A minibinder against the energy transducer TonB from Acinetobacter

The surface we are looking at on TonB is an exposed beta strand, rich in aromatic residues, together with the helix and loops beside it. Our minibinder lays a strand of its own along that edge. Every structure and effect here comes from computation, and none from experiment.

Here is the target: MVVDKDEFFTPRIQPEWIVPVNPQFSPEDAEYVHQTAKQTNYFVELEVWVNEKGDVIDAQILDANLADFKTEEILSAAKKAKMTYNFKPNTHFPFRFISSFYFLN

And here is the starting binder: SEVSDKEMDKYIEEAKKIMEKDFEKMLNYLKKVLKKLKSKKQKEKFLKKLNKEINKHAGDNRNFHLNLPPSQ

Co-folded model of the target and the binder:
Amino acid sequence: MVVDKDEFFTPRIQPEWIVPVNPQFSPEDAEYVHQTAKQTNYFVELEVWVNEKGDVIDAQILDANLADFKTEEILSAAKKAKMTYNFKPNTHFPFRFISSFYFLN
Amino acid sequence: SEVSDKEMDKYIEEAKKIMEKDFEKMLNYLKKVLKKLKSKKQKEKFLKKLNKEINKHAGDNRNFHLNLPPSQ
């Protein structure tokens, strides 16, 4: 049995949303996403850039399966999000991160 | 009846096996699992456990978030 004492006292943190991406959808748009998720696996692939504090300082939609969906609300929500990240030494900032969101119904 | 943590873990292990071969099939399987969960609280608990598990295999610069649709 191999035990790494540094791992025991250092949490293994993968990138997680402390403040999740939570778009402010109108009731009409929320209903559209809800109905679309019944019929298909709705997804948004986000490219985000994160600073040393875990703040999202830039975001871009790389792909989404709903061409007429309002991406501006998703991008605005992404820029308000905050991630936890256990940075390795010599990490370059801003750090590019790809976050894939799927909505299941 | 409520789904136990142990049953959720079984669903998660099955989802991981499916994901290795076909991610879309895994998403469809999860929709079926979500229908078996009685409450939004159970669905959110399951997805939280699932997201932690699948992200163990993600690279340092990537993650996945499987979510319920936004509220109506």

Our first mutant is L34A/N61P/H65P/N67L. Binder L34 touches target L104, while the other three pair with the target's backbone between I98 and L104. Versus the start, this is probably a far weaker binder. It has no reliable modelled placement, plausibly because proline lacks the amide hydrogen used in strand pairing.

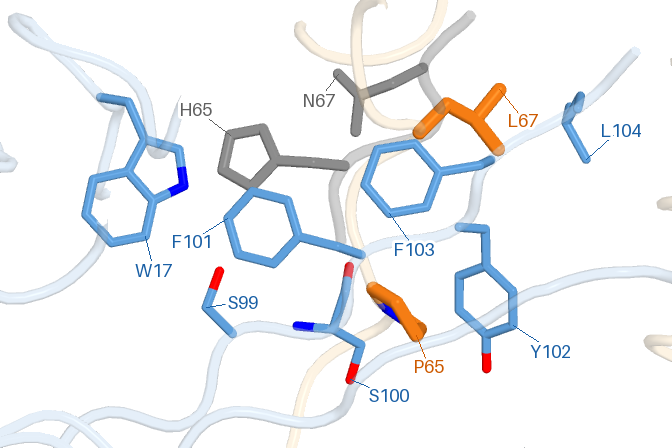
H65P and N67L are overlaid on the earlier pose near target W17 and S99 to L104, with old side chains gray, new ones orange and target residues blue. The close-ups each come from a single predicted structure, whose polar contacts are dashed; the description keeps to bonds found in a majority of the models.

Next comes P69F, in a binder loop resting on target L104 and N105. With this replacement, binding is likely to be better. The ring reaches target F25, A30, V33, Y42 and F103, and the backbone hydrogen-bonds to target L104. Both nonpolar burial and longer pairing probably help. We carry it forward.

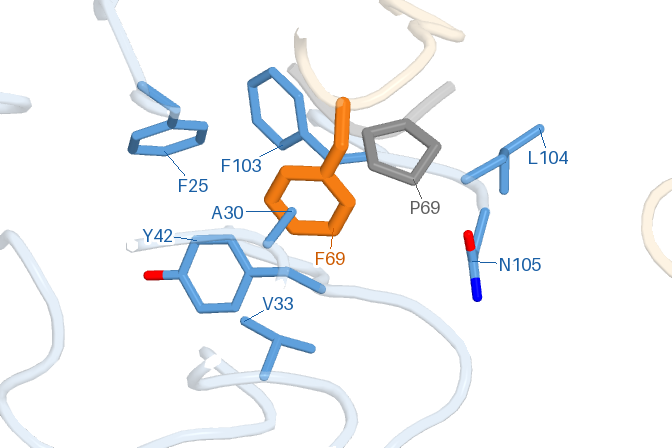
P69F is shown with target F25, A30, V33, Y42 and F103.

Now take L30S/I54M/A58T/L66V. The first two are helix positions without steady contacts, binder A58 bonds through its backbone to target R12, and binder L66 touches target Y102. Judged against the best design so far, the set improves predicted binding. The threonine hydrogen-bonds to target Q14 and the valine meets target Y102 and L104, though we cannot single out a cause. All four are kept.

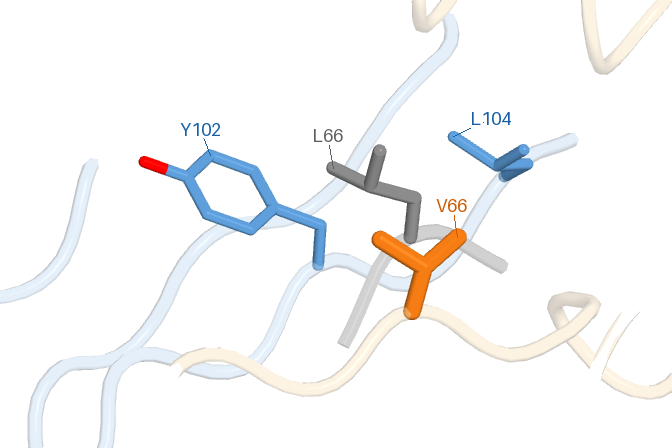
L66V is shown beside target Y102 and L104.

H65I changes a binder strand residue lying against target W17, P20 and F101. It is predicted to impair binding severely. Isoleucine keeps the backbone pairing but loses target P20, and several contacts elsewhere go too. Perhaps a branched chain cannot fit as the flat, polar ring does.

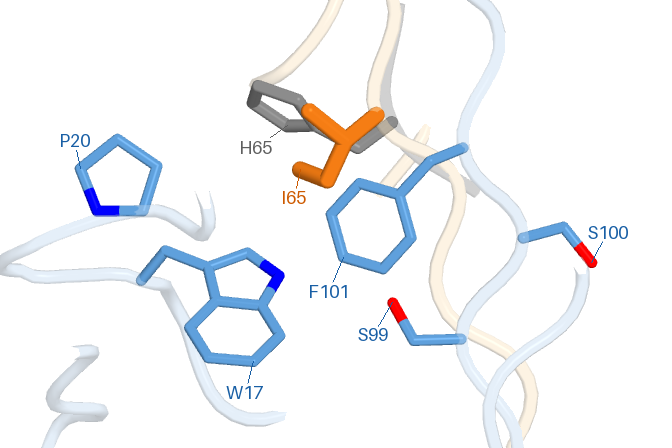
H65I is shown with target W17, P20 and F101.

Its neighbour, binder F64, touches target S100. Should the binder carry F64T, its affinity is expected to hold steady. Threonine touches target Y102 instead, suggesting the ring is dispensable, but the replacement is not kept.

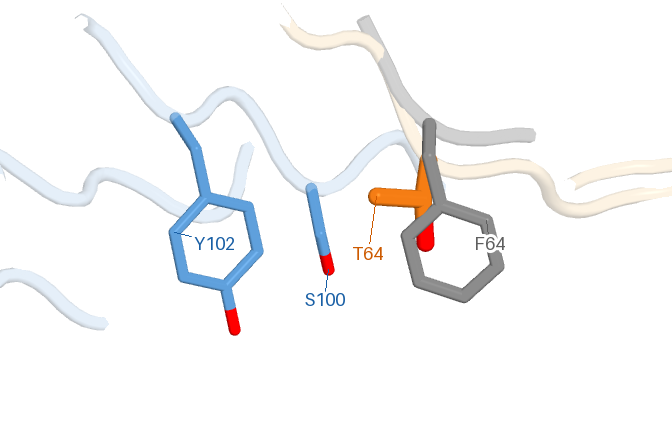
F64T is shown beside target S100 and Y102.

T58S/R62I/H65I/F69Y alters the hydrogen bond partner of target Q14, an arginine grazing target F97 and I98, and two packed rings. Versus the best design so far, this is probably a much weaker binder. The Q14 bond goes, and tyrosine bonds to the backbone of target Y42 but loses target V33. H65I alone could account for the drop.

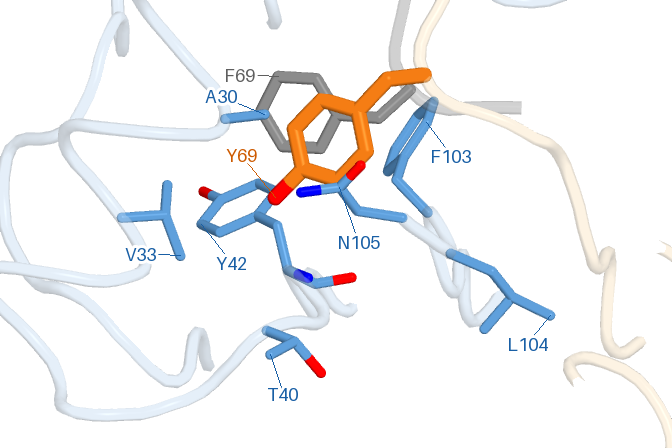
F69Y is shown with target A30, V33, Y42 and F103.

In E24L/T58V/L68M/F69E, binder T58 and F69 change alongside E24, which has no steady contact, and L68, which grazes target F103 and L104. Binding is likely to be far poorer. The bond to target Q14 is lost, and glutamate keeps its backbone bond but packs only against target N105. A charge probably suits this greasy patch badly.

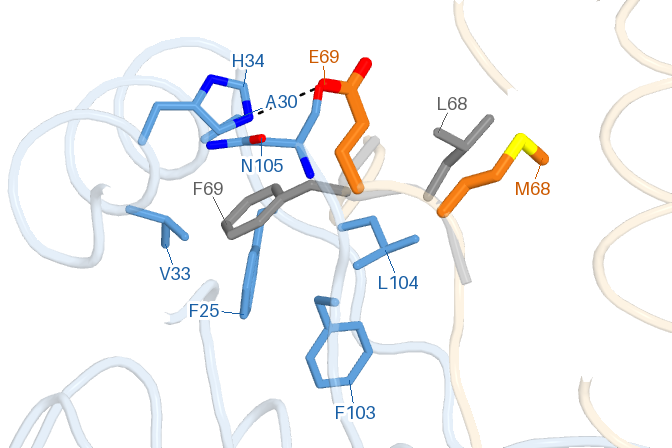
F69E and L68M are shown near target F25, V33, F103 and L104.

H65F puts a different ring where histidine meets target W17, P20 and F101. Judged against the best design so far, it greatly diminishes predicted binding. The binder shifts, leaving the phenylalanine on target Y102 and L104. Being aromatic is apparently not enough here.

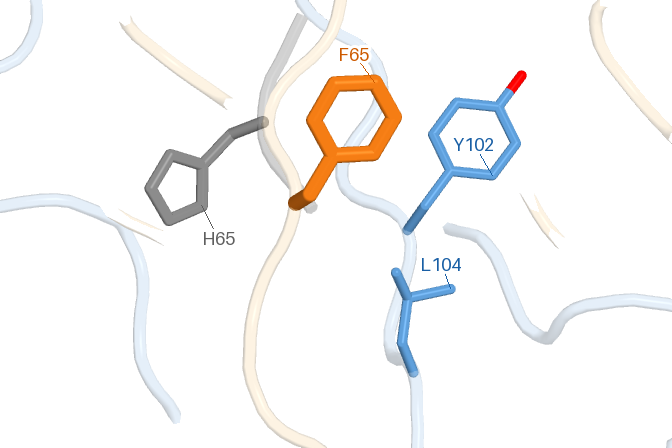
H65F is shown near target Y102 and L104, with the old binder overlaid on the new pose.

F69P restores the original proline where the binder's ring nestles among target F25, V33 and Y42. This reversal is predicted to impair binding sharply. Proline touches only target L104 and N105 and cannot donate the backbone bond, which supports our earlier reading.

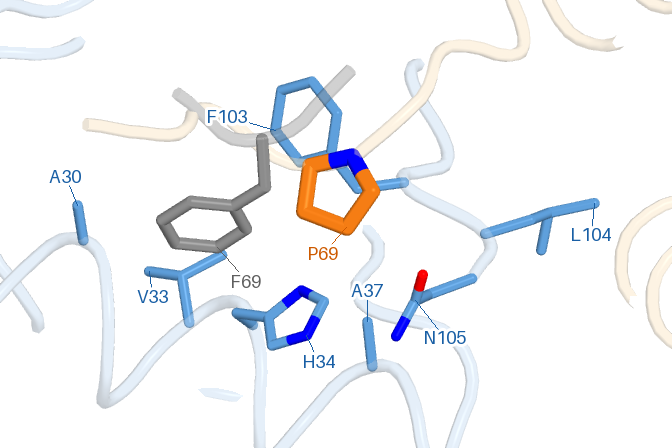
F69P is shown with target A30, V33, L104 and N105.

E2D/S30A/V66L/F69P combines that reversal with replacements at a position with no steady contact, one grazing target L104, and one touching target Y102 and L104. Should the binder carry these, its affinity is expected to fall steeply. Leucine keeps both of valine's partners, so losing the ring is the likeliest cause.

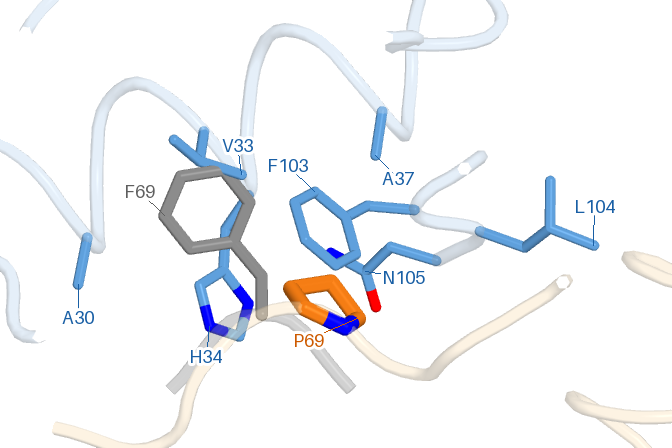
F69P is shown in this mutant near target H34, L104 and N105.

E24T sits in the binder's second helix, with no steady target partner. Versus the best design so far, it is probably an equally good binder. Threonine finds no partner either, which may be why, and we keep the glutamate.

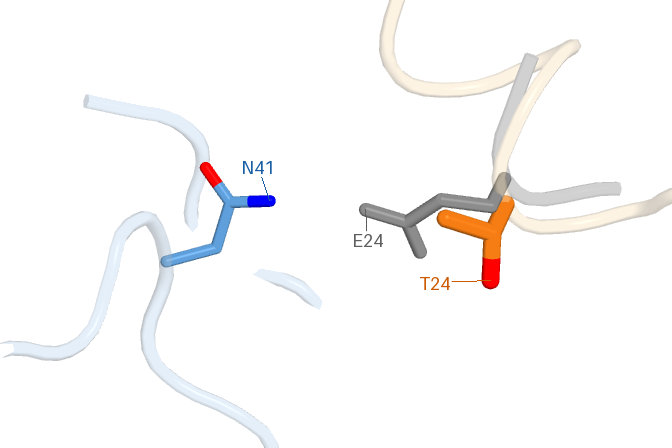
E24T is shown with target N41.

L68I changes a binder strand residue that only brushes target F103 and L104. Binding is likely to be comparable. Isoleucine brushes the same pair, so its shape seems to matter little, and leucine stays.

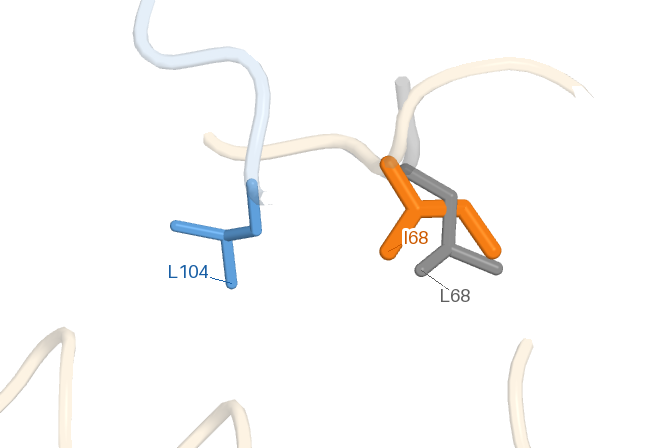
L68I is shown beside target L104.

S30V/T58D/R62D/H65L replaces two lightly engaged residues, the partner of target Q14, and the histidine on target W17. Judged against the best design so far, predicted binding is greatly diminished. The binder sits differently, and none of the four holds a steady contact. Losing the histidine is a plausible cause, though not an isolated one.

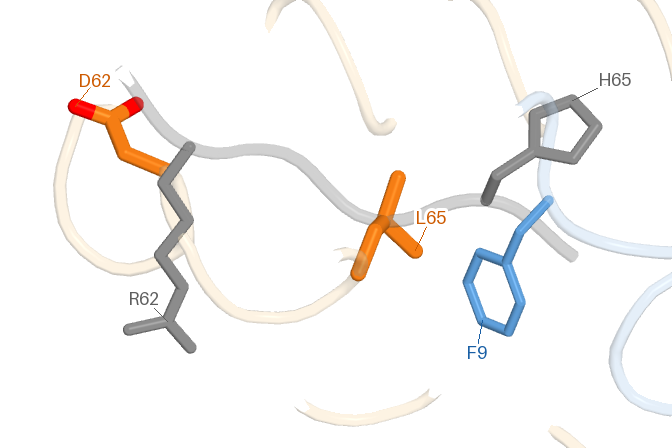
H65L and R62D are shown with target F9, with the old binder overlaid on the new pose.

F23I lies where the binder's second helix leans on target Y102. It is predicted to impair binding. Isoleucine still touches that tyrosine, so the contacts offer no clear explanation, although two rings may simply pack better.

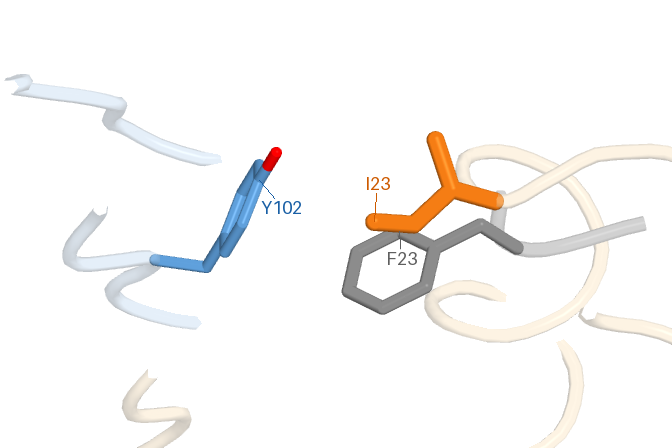
F23I is shown beside target Y102.

Now consider D60I/N61P/V66T/N67L. Binder D60 forms a salt bridge with target K88, the asparagines pair with the target strand, and the valine covers target Y102 and L104. With these replacements, affinity is expected to fall a long way. No dependable placement emerges, perhaps because both ends of the binder's strand are disturbed together.

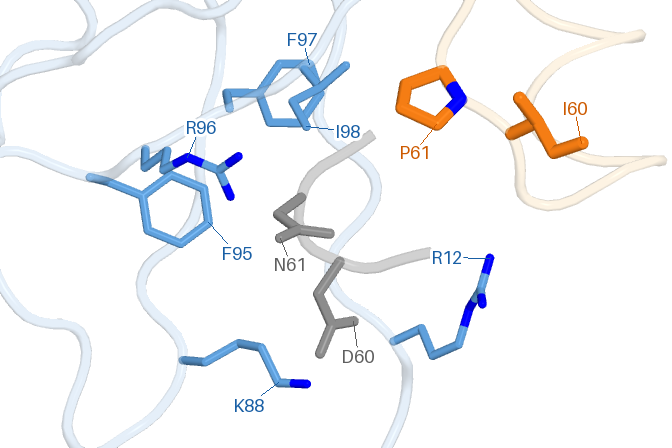
D60I and N61P are overlaid on the earlier pose near target K88, F95 and I98.

In K52A/K56R/R62G/N63D, binder K52 starts in a salt bridge with target E16, and the middle two make only glancing contacts. Binder N63 pairs with the target strand and hydrogen-bonds to target W17 and S99. Versus the best design so far, this is probably a far weaker binder. The pose moves, the salt bridge goes and aspartate has no steady partner. Its charge and glycine's flexibility may both unsettle the strand.

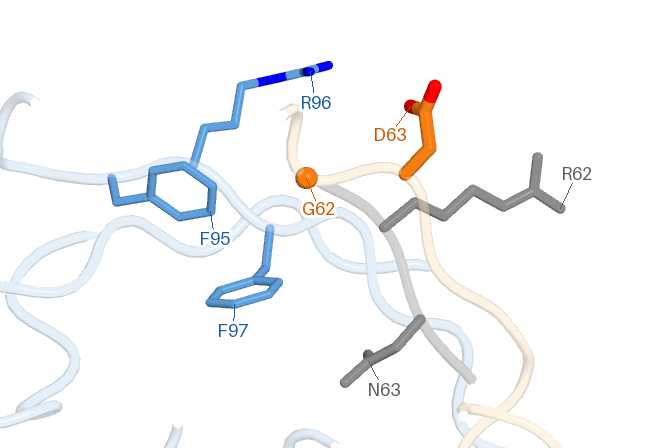
N63D and R62G are shown near target F95, R96 and F97, with the old binder overlaid on the new pose.

H57E/R62M/F64Q/N67F changes two barely engaged residues, the ring on target S100, and an asparagine against target F103. Binding is likely to be much poorer. The new phenylalanine stays paired and adds target F101, but binder N63 loses target W17 and binder H65 loses target P20. Those indirect losses may matter, though we cannot blame any one replacement.

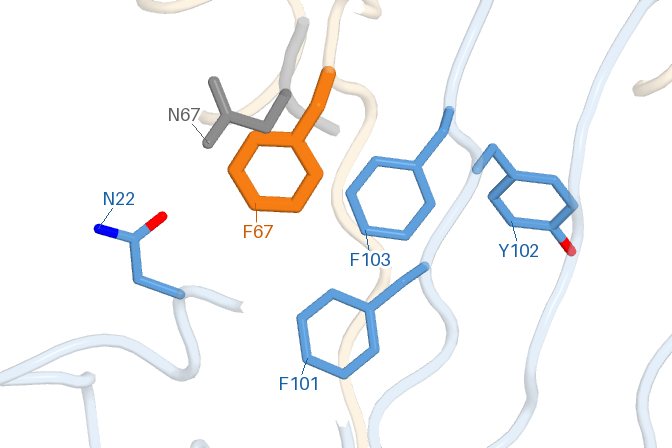
N67F is shown with target N22, F101, Y102 and F103.

D60I/N61P/H65V/F69Y alters the partners of target K88 and F95, plus the two packed rings. Judged against the best design so far, it sharply diminishes predicted binding. Backbone pairing survives, even at the proline, but the salt bridge goes, valine misses target W17 and P20, and tyrosine misses target V33. Pairing alone seems insufficient.

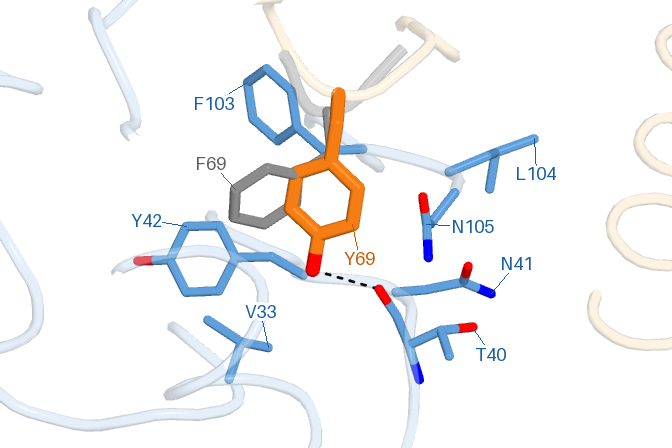
F69Y is shown with target V33, T40, Y42 and F103.

N63K replaces the binder asparagine that hydrogen-bonds to target W17 and S99. It is predicted to impair binding. Lysine keeps the backbone pairing and the contact with target F97 but loses both of those bonds, suggesting that the short amide fits this spot better.

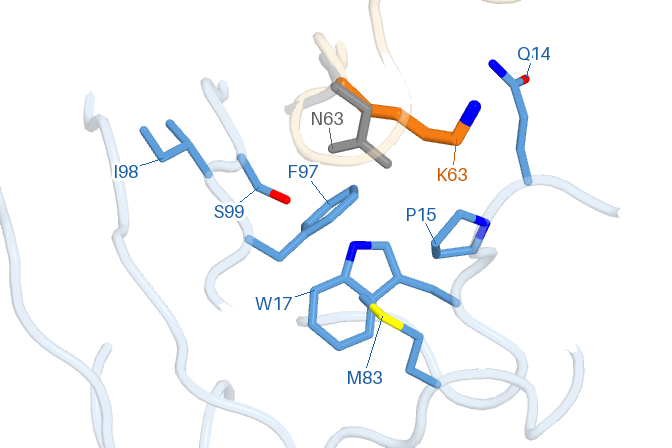
N63K is shown with target W17, F97 and S99.

The best design overall carries L30S/I54M/A58T/L66V/P69F. It is predicted to bind far better than the start, with a confidently modelled interface.

Here is its sequence: SEVSDKEMDKYIEEAKKIMEKDFEKMLNYSKKVLKKLKSKKQKEKFLKKLNKEMNKHTGDNRNFHVNLFPSQ

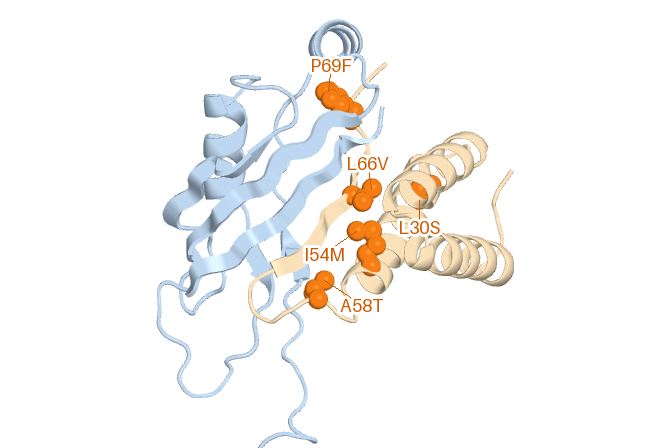
The final complex is shown with the target pale blue, the binder pale orange and side chains that differ from the start as orange spheres.

So what does this target want? The predictions favor a binder strand paired with target I98 to L104 through binder positions 61, 63, 65, 67 and 69. Along it, they favor phenylalanine at 69 for the nonpolar patch around target F25, V33 and F103, histidine at 65 against target W17, P20 and F101, and asparagine at 63 to bond with target W17 and S99. From the binder's helix, phenylalanine at 23 is preferred to isoleucine against target Y102.

Binder T58, D60 and V66 supply a hydrogen bond, a salt bridge and nonpolar packing, though none is tested alone, while binder positions 24, 64 and 68 each tolerate a replacement. The predictions argue against proline at 69, isoleucine or phenylalanine at 65 and lysine at 63. Less directly, they also argue against a charge at 69 or a proline in the middle of the paired strand.